Side-chain edits in a minibinder against a Parmeliaceae thioesterase domain-containing protein

Target sequence: MAESKPTALTLAKDFVEALLAGSHDHGFDYELCKAMTVVSASLDPNPRAATRLTVTLAMCNLSGTLHGGAISTLFDVCTTVALATARREGFWEMAGVTRTLSTTCLLPVFPGEEIEIVGEVVQIGKKLAHILAKMTLVRNGKLLATGVHDKANIDPPAAIFGLTSKL

Starting binder, 67 residues: MSRKSRREKIEELRELLRSIREKYQAALRDEGVSSKDLFIAKFFQWNKLRRFVNRNGLSFDDVDDLL

The site on this thioesterase domain-containing protein comprised a helix running through Asp14–Gly22, a loop bearing Arg87, Glu93 and Met94, and the Ile154–Leu163 segment, which includes the hydrophobic pair Ile160 and Phe161. The binder approached it mainly with its first two helices. All structures and binding effects described here were predicted by computation, and none was measured. Each mutant was made from the baseline, the best design up to that point, and compared with it. Edited residues always belong to the binder.

1. The edits p.Arg21Tyr and p.Leu49Val were made together. Arg21, in helix 1, had hydrogen-bonded to the backbone of target Ala159 and Ile160 and lain against Phe161 and Gly162; Leu49, in helix 2, had touched target Ile160. With these edits, predicted recognition of the target deteriorated. No reliable pose emerged, so neither edit could be singled out, and the baseline stood.

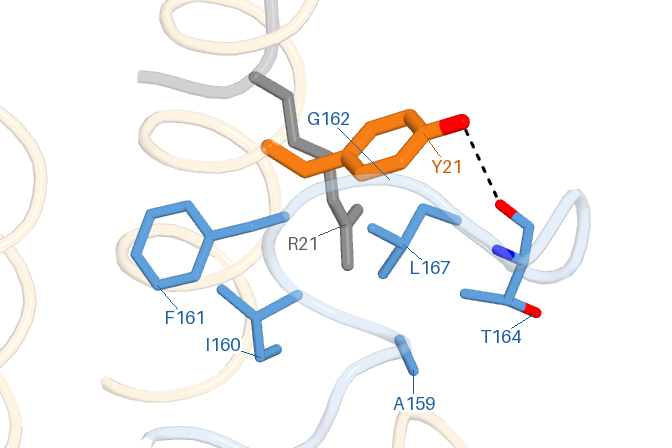
Edit p.Arg21Tyr beside target Ala159–Gly162, with the old side chain gray, the new one orange and target residues blue. Only one of the repeated predictions is pictured each time, with dashes for its possible hydrogen bonds; the discussion ignores those that don't recur across predictions.

2. Helix 2 received p.Lys36Phe, p.Phe39Leu and p.Phe44His. Lys36 had formed salt bridges with target Asp14 and Glu17, Phe39 had rested on target Arg87, and Phe44 on target Gly22. Binding-wise, the mutant was predicted to be about unchanged, and it was not kept. Phe36 still touched Asp14, Leu39 met target Glu93, and His44 only grazed the surface. The salt bridges seemed dispensable in this combination.

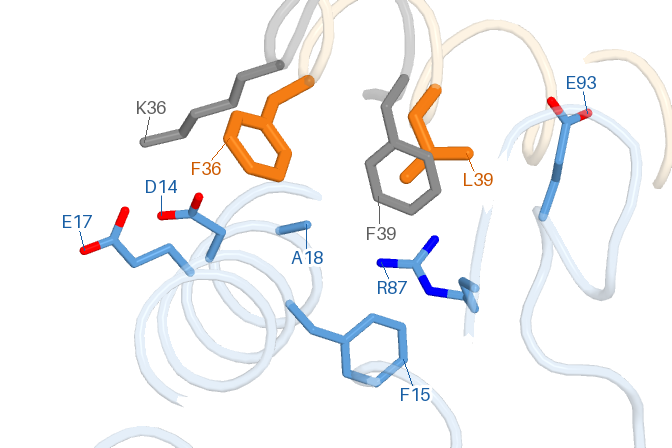
Edits p.Lys36Phe and p.Phe39Leu near target Asp14, Glu17, Arg87 and Glu93.

3. The single edit p.Arg21Met removed the guanidinium group from a side chain hydrogen-bonded to the target backbone at Ala159 and Ile160. The computed affinity roughly equalled that of the baseline, which was retained. Met21 lay against target Ile160, and this nonpolar contact may have offset the lost hydrogen bonds.

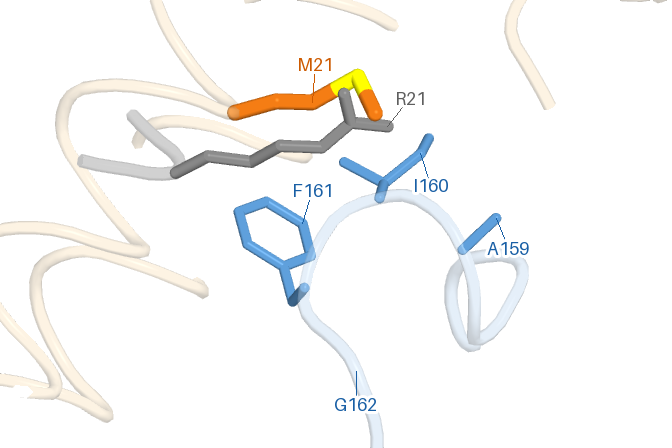
Edit p.Arg21Met beside target Ala159–Gly162.

4. This mutant combined p.Leu17Ala, p.Lys42Leu and p.Phe44Tyr. Leu17, in helix 1, had touched target Ile160, and Phe44 target Gly22. Lys42, in helix 2, had paired with target Glu93 while lying along Met94 and Phe161. Modelled recognition declined, and the edits were dropped. The complex could not be placed with confidence; less cover for Ile160 and the missing charge were both plausible causes.

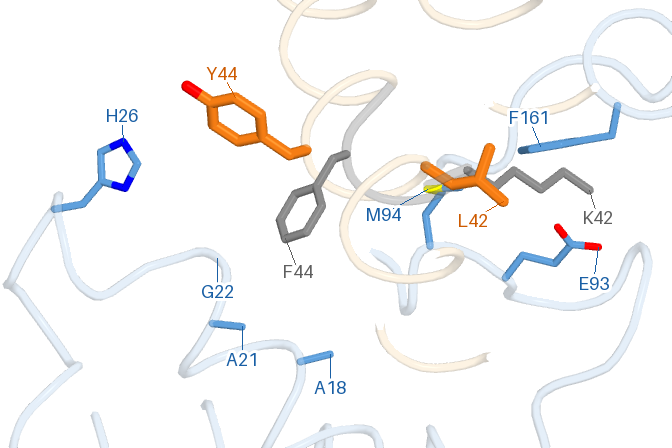
Edits p.Lys42Leu and p.Phe44Tyr near target Gly22, Glu93, Met94 and Phe161.

5. Next came p.Leu28Trp and p.Lys42His. Leu28, in helix 1, had only brushed target Leu163, whereas Lys42 had supplied the salt bridge to target Glu93. Predicted binding was impaired, so the baseline stayed. No dependable pose was found. Histidine, being short and mostly neutral, probably replaced lysine poorly, although the bulky tryptophan could also have interfered.

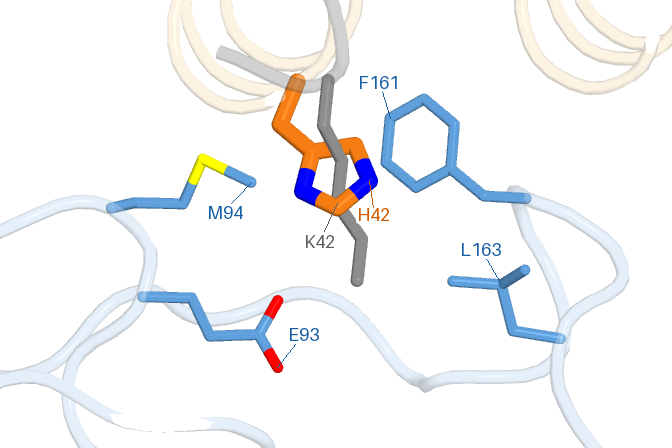
Edit p.Lys42His near target Glu93, Met94 and Phe161.

6. The edit p.Phe39Trp enlarged the helix 2 ring that had rested on target Arg87. The expected affinity far exceeded that of the baseline, and this mutant replaced it. Trp39 kept the Arg87 contact, reached target Asp14, Phe15 and Ala18, and hydrogen-bonded to the Glu93 backbone. Binder Phe43 also gained contact with target Phe15 and Ala18. The indole apparently spanned the gap between the target's helix and loop, offering an NH donor that phenylalanine lacks.

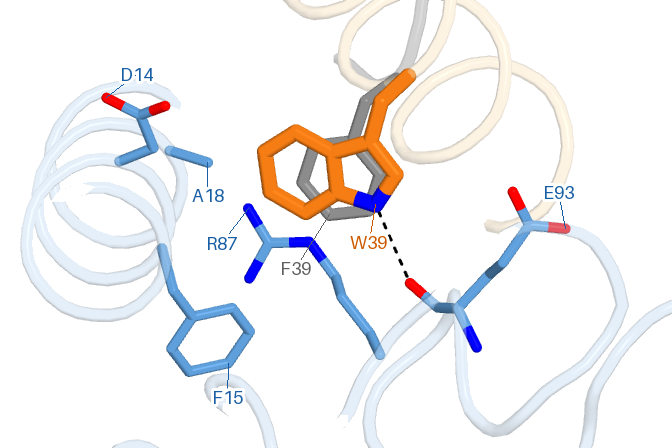
Edit p.Phe39Trp among target Asp14, Phe15, Ala18, Arg87 and Glu93.

7. The edit p.Arg21Lys conserved the charge of a residue that had been bonding to the backbone of target Ala159 and touching Phe161 and Gly162. Recognition was predicted to deteriorate sharply, and the mutant was set aside. Lys21 touched only target Ile160, while binder Tyr24, Trp39 and Phe43 lost contact with target Leu163, Asp14 and Phe15, respectively. Since methionine had been tolerated without the hydrogen bond, a wider shift in this particular pose seemed the likelier cause.

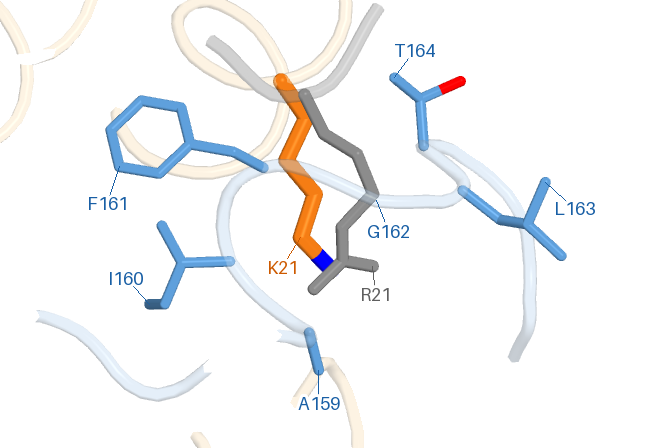
Edit p.Arg21Lys beside target Ala159–Thr164.

8. Helix 2 received p.Ser35Lys and p.Asn47Phe. Ser35 had hydrogen-bonded to target Glu3 through both side chain and backbone; Asn47 had made no lasting target contact. Binding-wise, the mutant was computed to be improved, and it became the baseline. Lys35 kept the backbone bond and lay against Glu3, while Phe47 covered target Met94 and Ile154. An aromatic ring plausibly suited that nonpolar patch, but the edits were not tested separately.

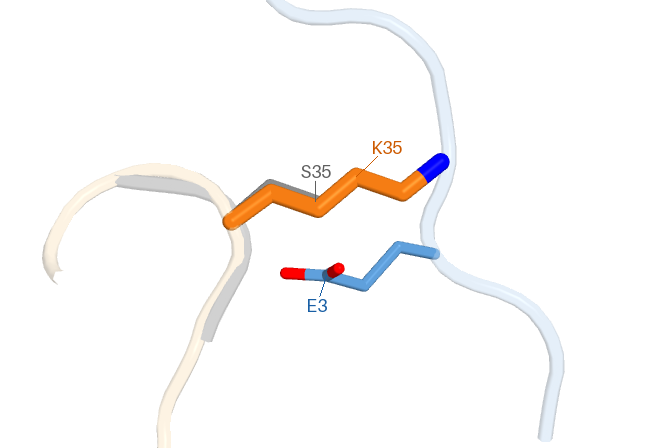
Edit p.Ser35Lys beside target Glu3.

9. The edits p.Phe47Tyr and p.Arg50Leu changed helix 2 residues that had both touched target Ile154, with Phe47 also covering Met94. The predicted affinity about matched that of the baseline, which stayed. Tyr47 held on to Ile154 and hydrogen-bonded to the target's Met94 backbone, but Leu50 scarcely reached Ile154. A gain and a loss may have cancelled.

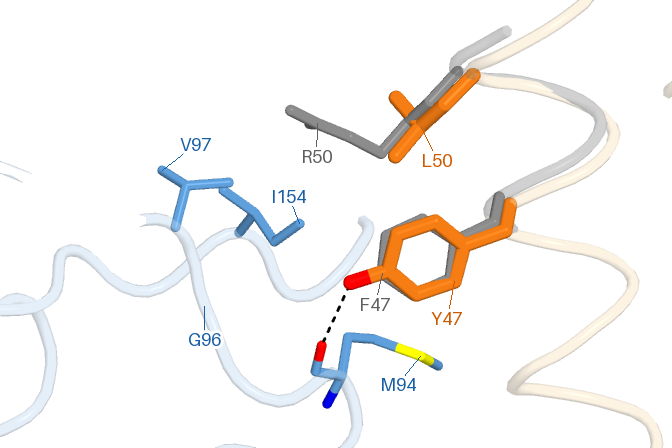
Edits p.Phe47Tyr and p.Arg50Leu near target Met94 and Ile154.

10. The pair p.Lys35Arg and p.Lys42Arg replaced the lysines facing target Glu3 and Glu93, respectively. Modelled recognition continued essentially unaltered, and the lysines were retained. Arg35 reproduced the Glu3 contacts. Arg42 preserved the salt bridge and the contact with target Phe161, though not with Met94. Either long, cationic side chain appeared to serve.

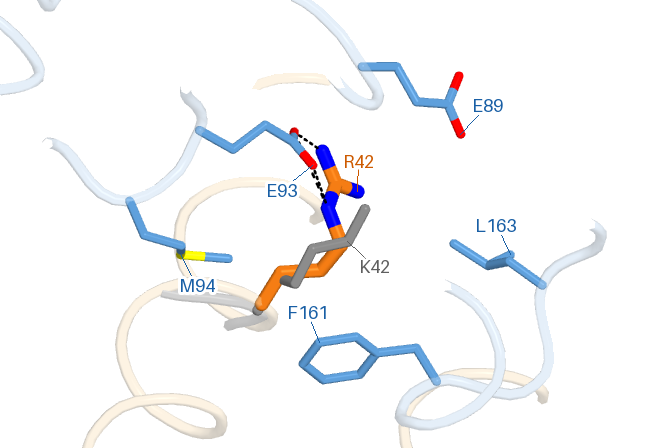
Edit p.Lys42Arg near target Glu93, Met94 and Phe161.

11. This mutant carried p.Tyr24Trp, p.Gln25Leu and p.Lys36His. In helix 1, Tyr24 had touched target Phe161 and Leu163, and Gln25 had bonded to the backbone of target Phe161 and Gly162. Lys36 had paired with target Asp14 and Glu17. Predicted binding was severely impaired, and the edits were discarded. Trp24 kept only Phe161, Leu25 made no stable contact, and His36 hydrogen-bonded to Asp14 without either salt bridge. Because mutant 2 had tolerated losing those bridges, suspicion fell more on the helix 1 edits.

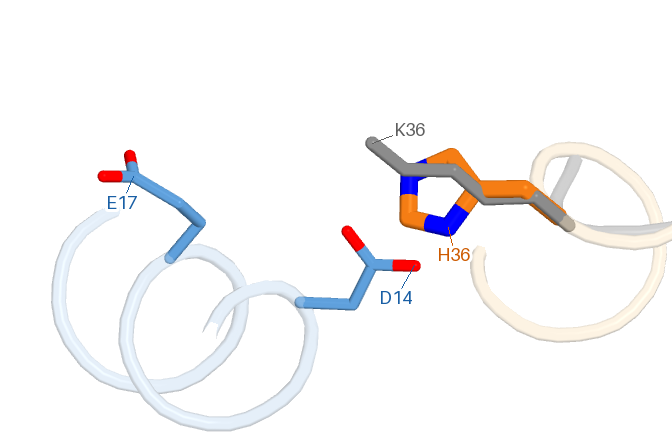
Edit p.Lys36His beside target Asp14 and Glu17.

12. The edits were p.Arg21Pro, p.Ser34Ala and p.Lys36Ala. Arg21 had bonded to the backbone of target Ala159, the loop residue Ser34 had skimmed target Glu3, and Lys36 had engaged target Asp14 and Glu17. The computed affinity trailed far behind that of the baseline, which stood. No trustworthy pose resulted. Proline lacks a backbone NH and may have disrupted helix 1, though its effect was not isolated.

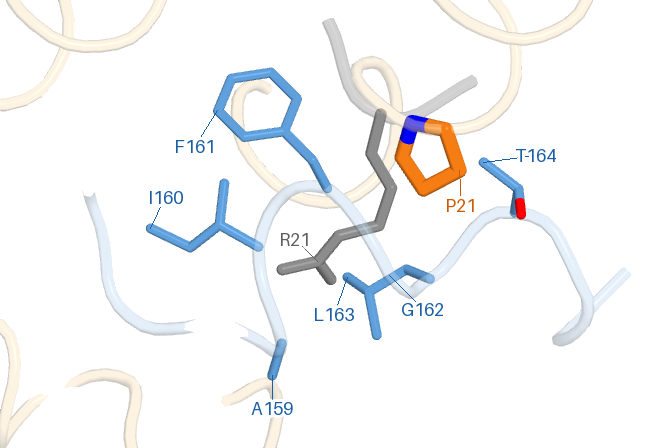
Edit p.Arg21Pro beside target Ala159–Thr164.

13. Here p.Leu17Gln accompanied p.Trp39Phe and p.Phe43Ile. Leu17 had touched target Ile160, Trp39 had bridged the target's helix and loop, and Phe43 had covered target Phe15, Ala18 and Met94. Predicted recognition deteriorated greatly, and the mutant was dropped. Its placement was uncertain. Reversing the edit from mutant 6 probably contributed, as might a smaller residue at 43 and a polar amide beside Ile160.

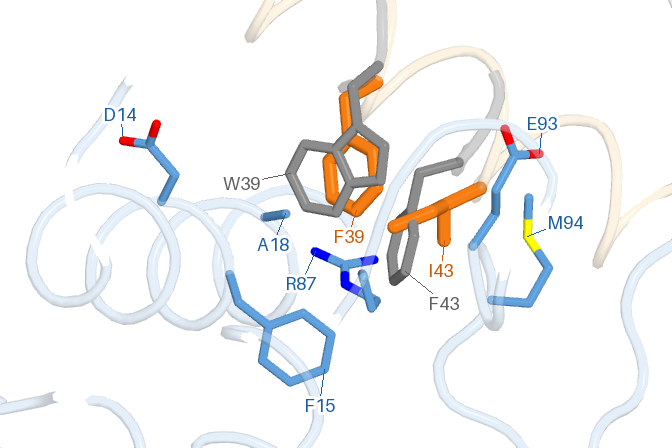
Edits p.Trp39Phe and p.Phe43Ile near target Phe15, Ala18, Arg87 and Met94.

14. This mutant combined p.Arg21Lys, p.Gln45Lys and p.Asp64Met. Arg21 had contacted target Ala159, Phe161 and Gly162; Gln45, in helix 2, had touched target Phe161; Asp64, in helix 3, had had no consistent target partner. Binding-wise, the mutant was predicted to be improved, and it became the baseline. Lys21 touched only Gly162, Lys45 stayed against Phe161, and Met64 reached target Pro157. Since p.Arg21Lys alone had fared badly on an earlier baseline, the gain probably came from its companions, perhaps the nonpolar contact between methionine and proline.

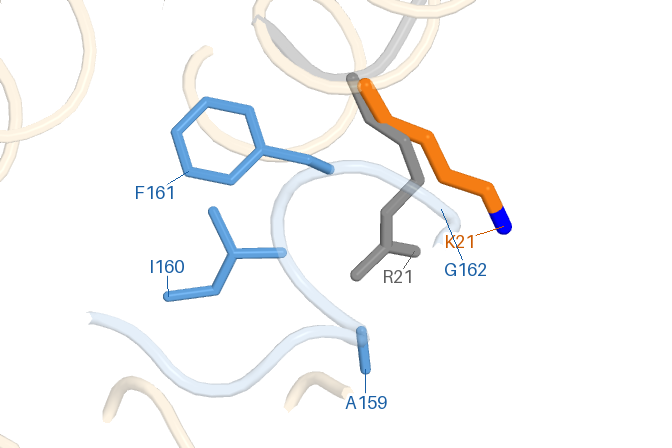
Edit p.Arg21Lys beside target Ala159–Gly162.

15. The edit p.Arg7Ala shortened a helix 1 residue that had made no sustained target contact. The expected affinity was about equal to that of the baseline, and Arg7 was kept. Ala7 also stayed clear of the target, which probably explained the indifference.

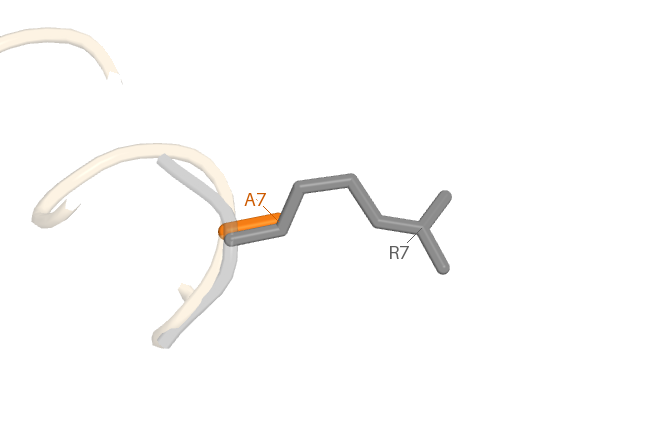
Edit p.Arg7Ala, with no target residue close enough to be drawn.

16. The edit p.Trp39Pro replaced the indole that had touched target Asp14, Phe15, Ala18 and Arg87 and bonded to the Glu93 backbone. Recognition was predicted to worsen markedly, so the baseline stayed. No convincing pose was obtained. Proline could neither span that space nor donate the hydrogen bond, and it may have distorted helix 2.

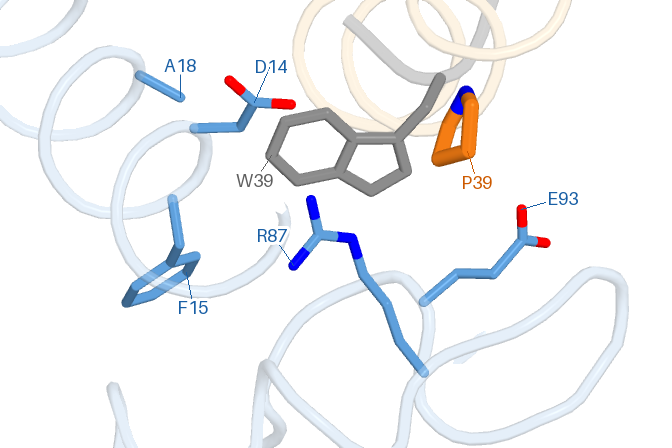
Edit p.Trp39Pro, laid onto the earlier design's pose, near target Asp14, Phe15, Arg87 and Glu93.

17. The edits p.Leu17Trp, p.Glu31Arg and p.Lys42Phe were made together. Leu17 had touched target Ile160, the loop residue Glu31 had had no regular target contact, and Lys42 had engaged target Glu93, Met94 and Phe161. Modelled binding was heavily impaired, and the edits were not kept. The pose was unresolved. Crowding at Ile160 or loss of the Glu93 salt bridge could have been responsible.

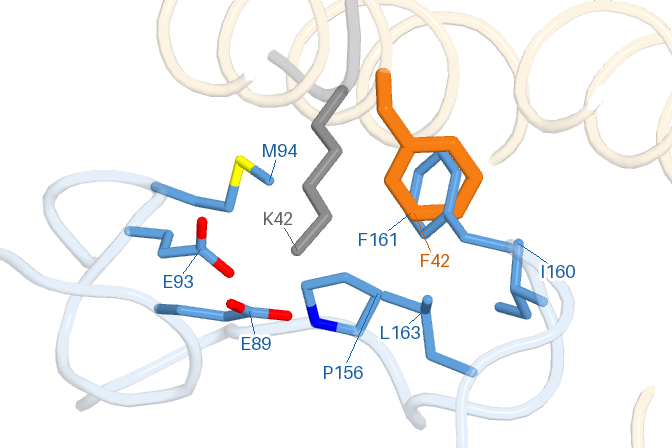
Edit p.Lys42Phe, laid onto the earlier design's pose, near target Glu93, Met94 and Phe161.

Mutant 14 was the best design overall, with a confidently modelled interface and predicted binding far better than at the start. It carried p.Arg21Lys, p.Ser35Lys, p.Phe39Trp, p.Gln45Lys, p.Asn47Phe and p.Asp64Met.

Final binder: MSRKSRREKIEELRELLRSIKEKYQAALRDEGVSKKDLWIAKFFKWFKLRRFVNRNGLSFDDVMDLL

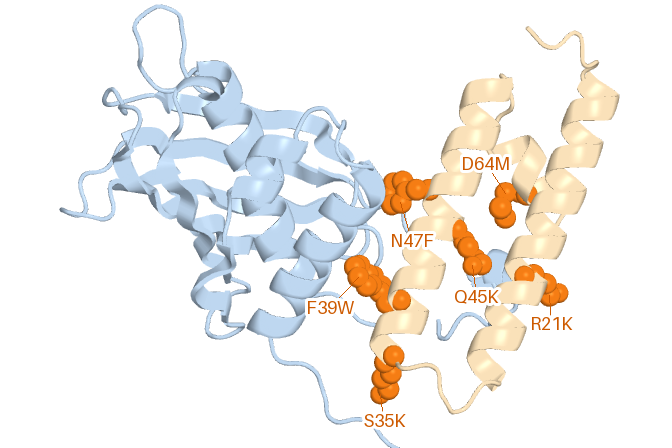
The final complex, with the target pale blue, the binder pale orange and side chains that differ from the start as orange spheres.

The predictions favored, above all, tryptophan at binder position 39, bridging the target's helix and loop next to binder Phe43. They also favored a long cationic residue at 42 for target Glu93, although the uncharged alternatives were tried only alongside other edits. In the best model, binder Leu17, Trp46, Leu49 and Leu67 covered target Ile160, while binder Ile20, Tyr24 and Lys45 lay against target Phe161 and binder Gln25 bonded to its backbone. An aromatic residue at 47 over target Met94 and Ile154, and methionine at 64 against target Pro157, each belonged to a favorable combination. Lysine and arginine both suited position 35, whereas the preference at 21 depended on context. The predictions argued against proline in the contacting helices and, less firmly, against replacing binder Leu17, removing the charge at 42, or altering binder Tyr24 and Gln25 together.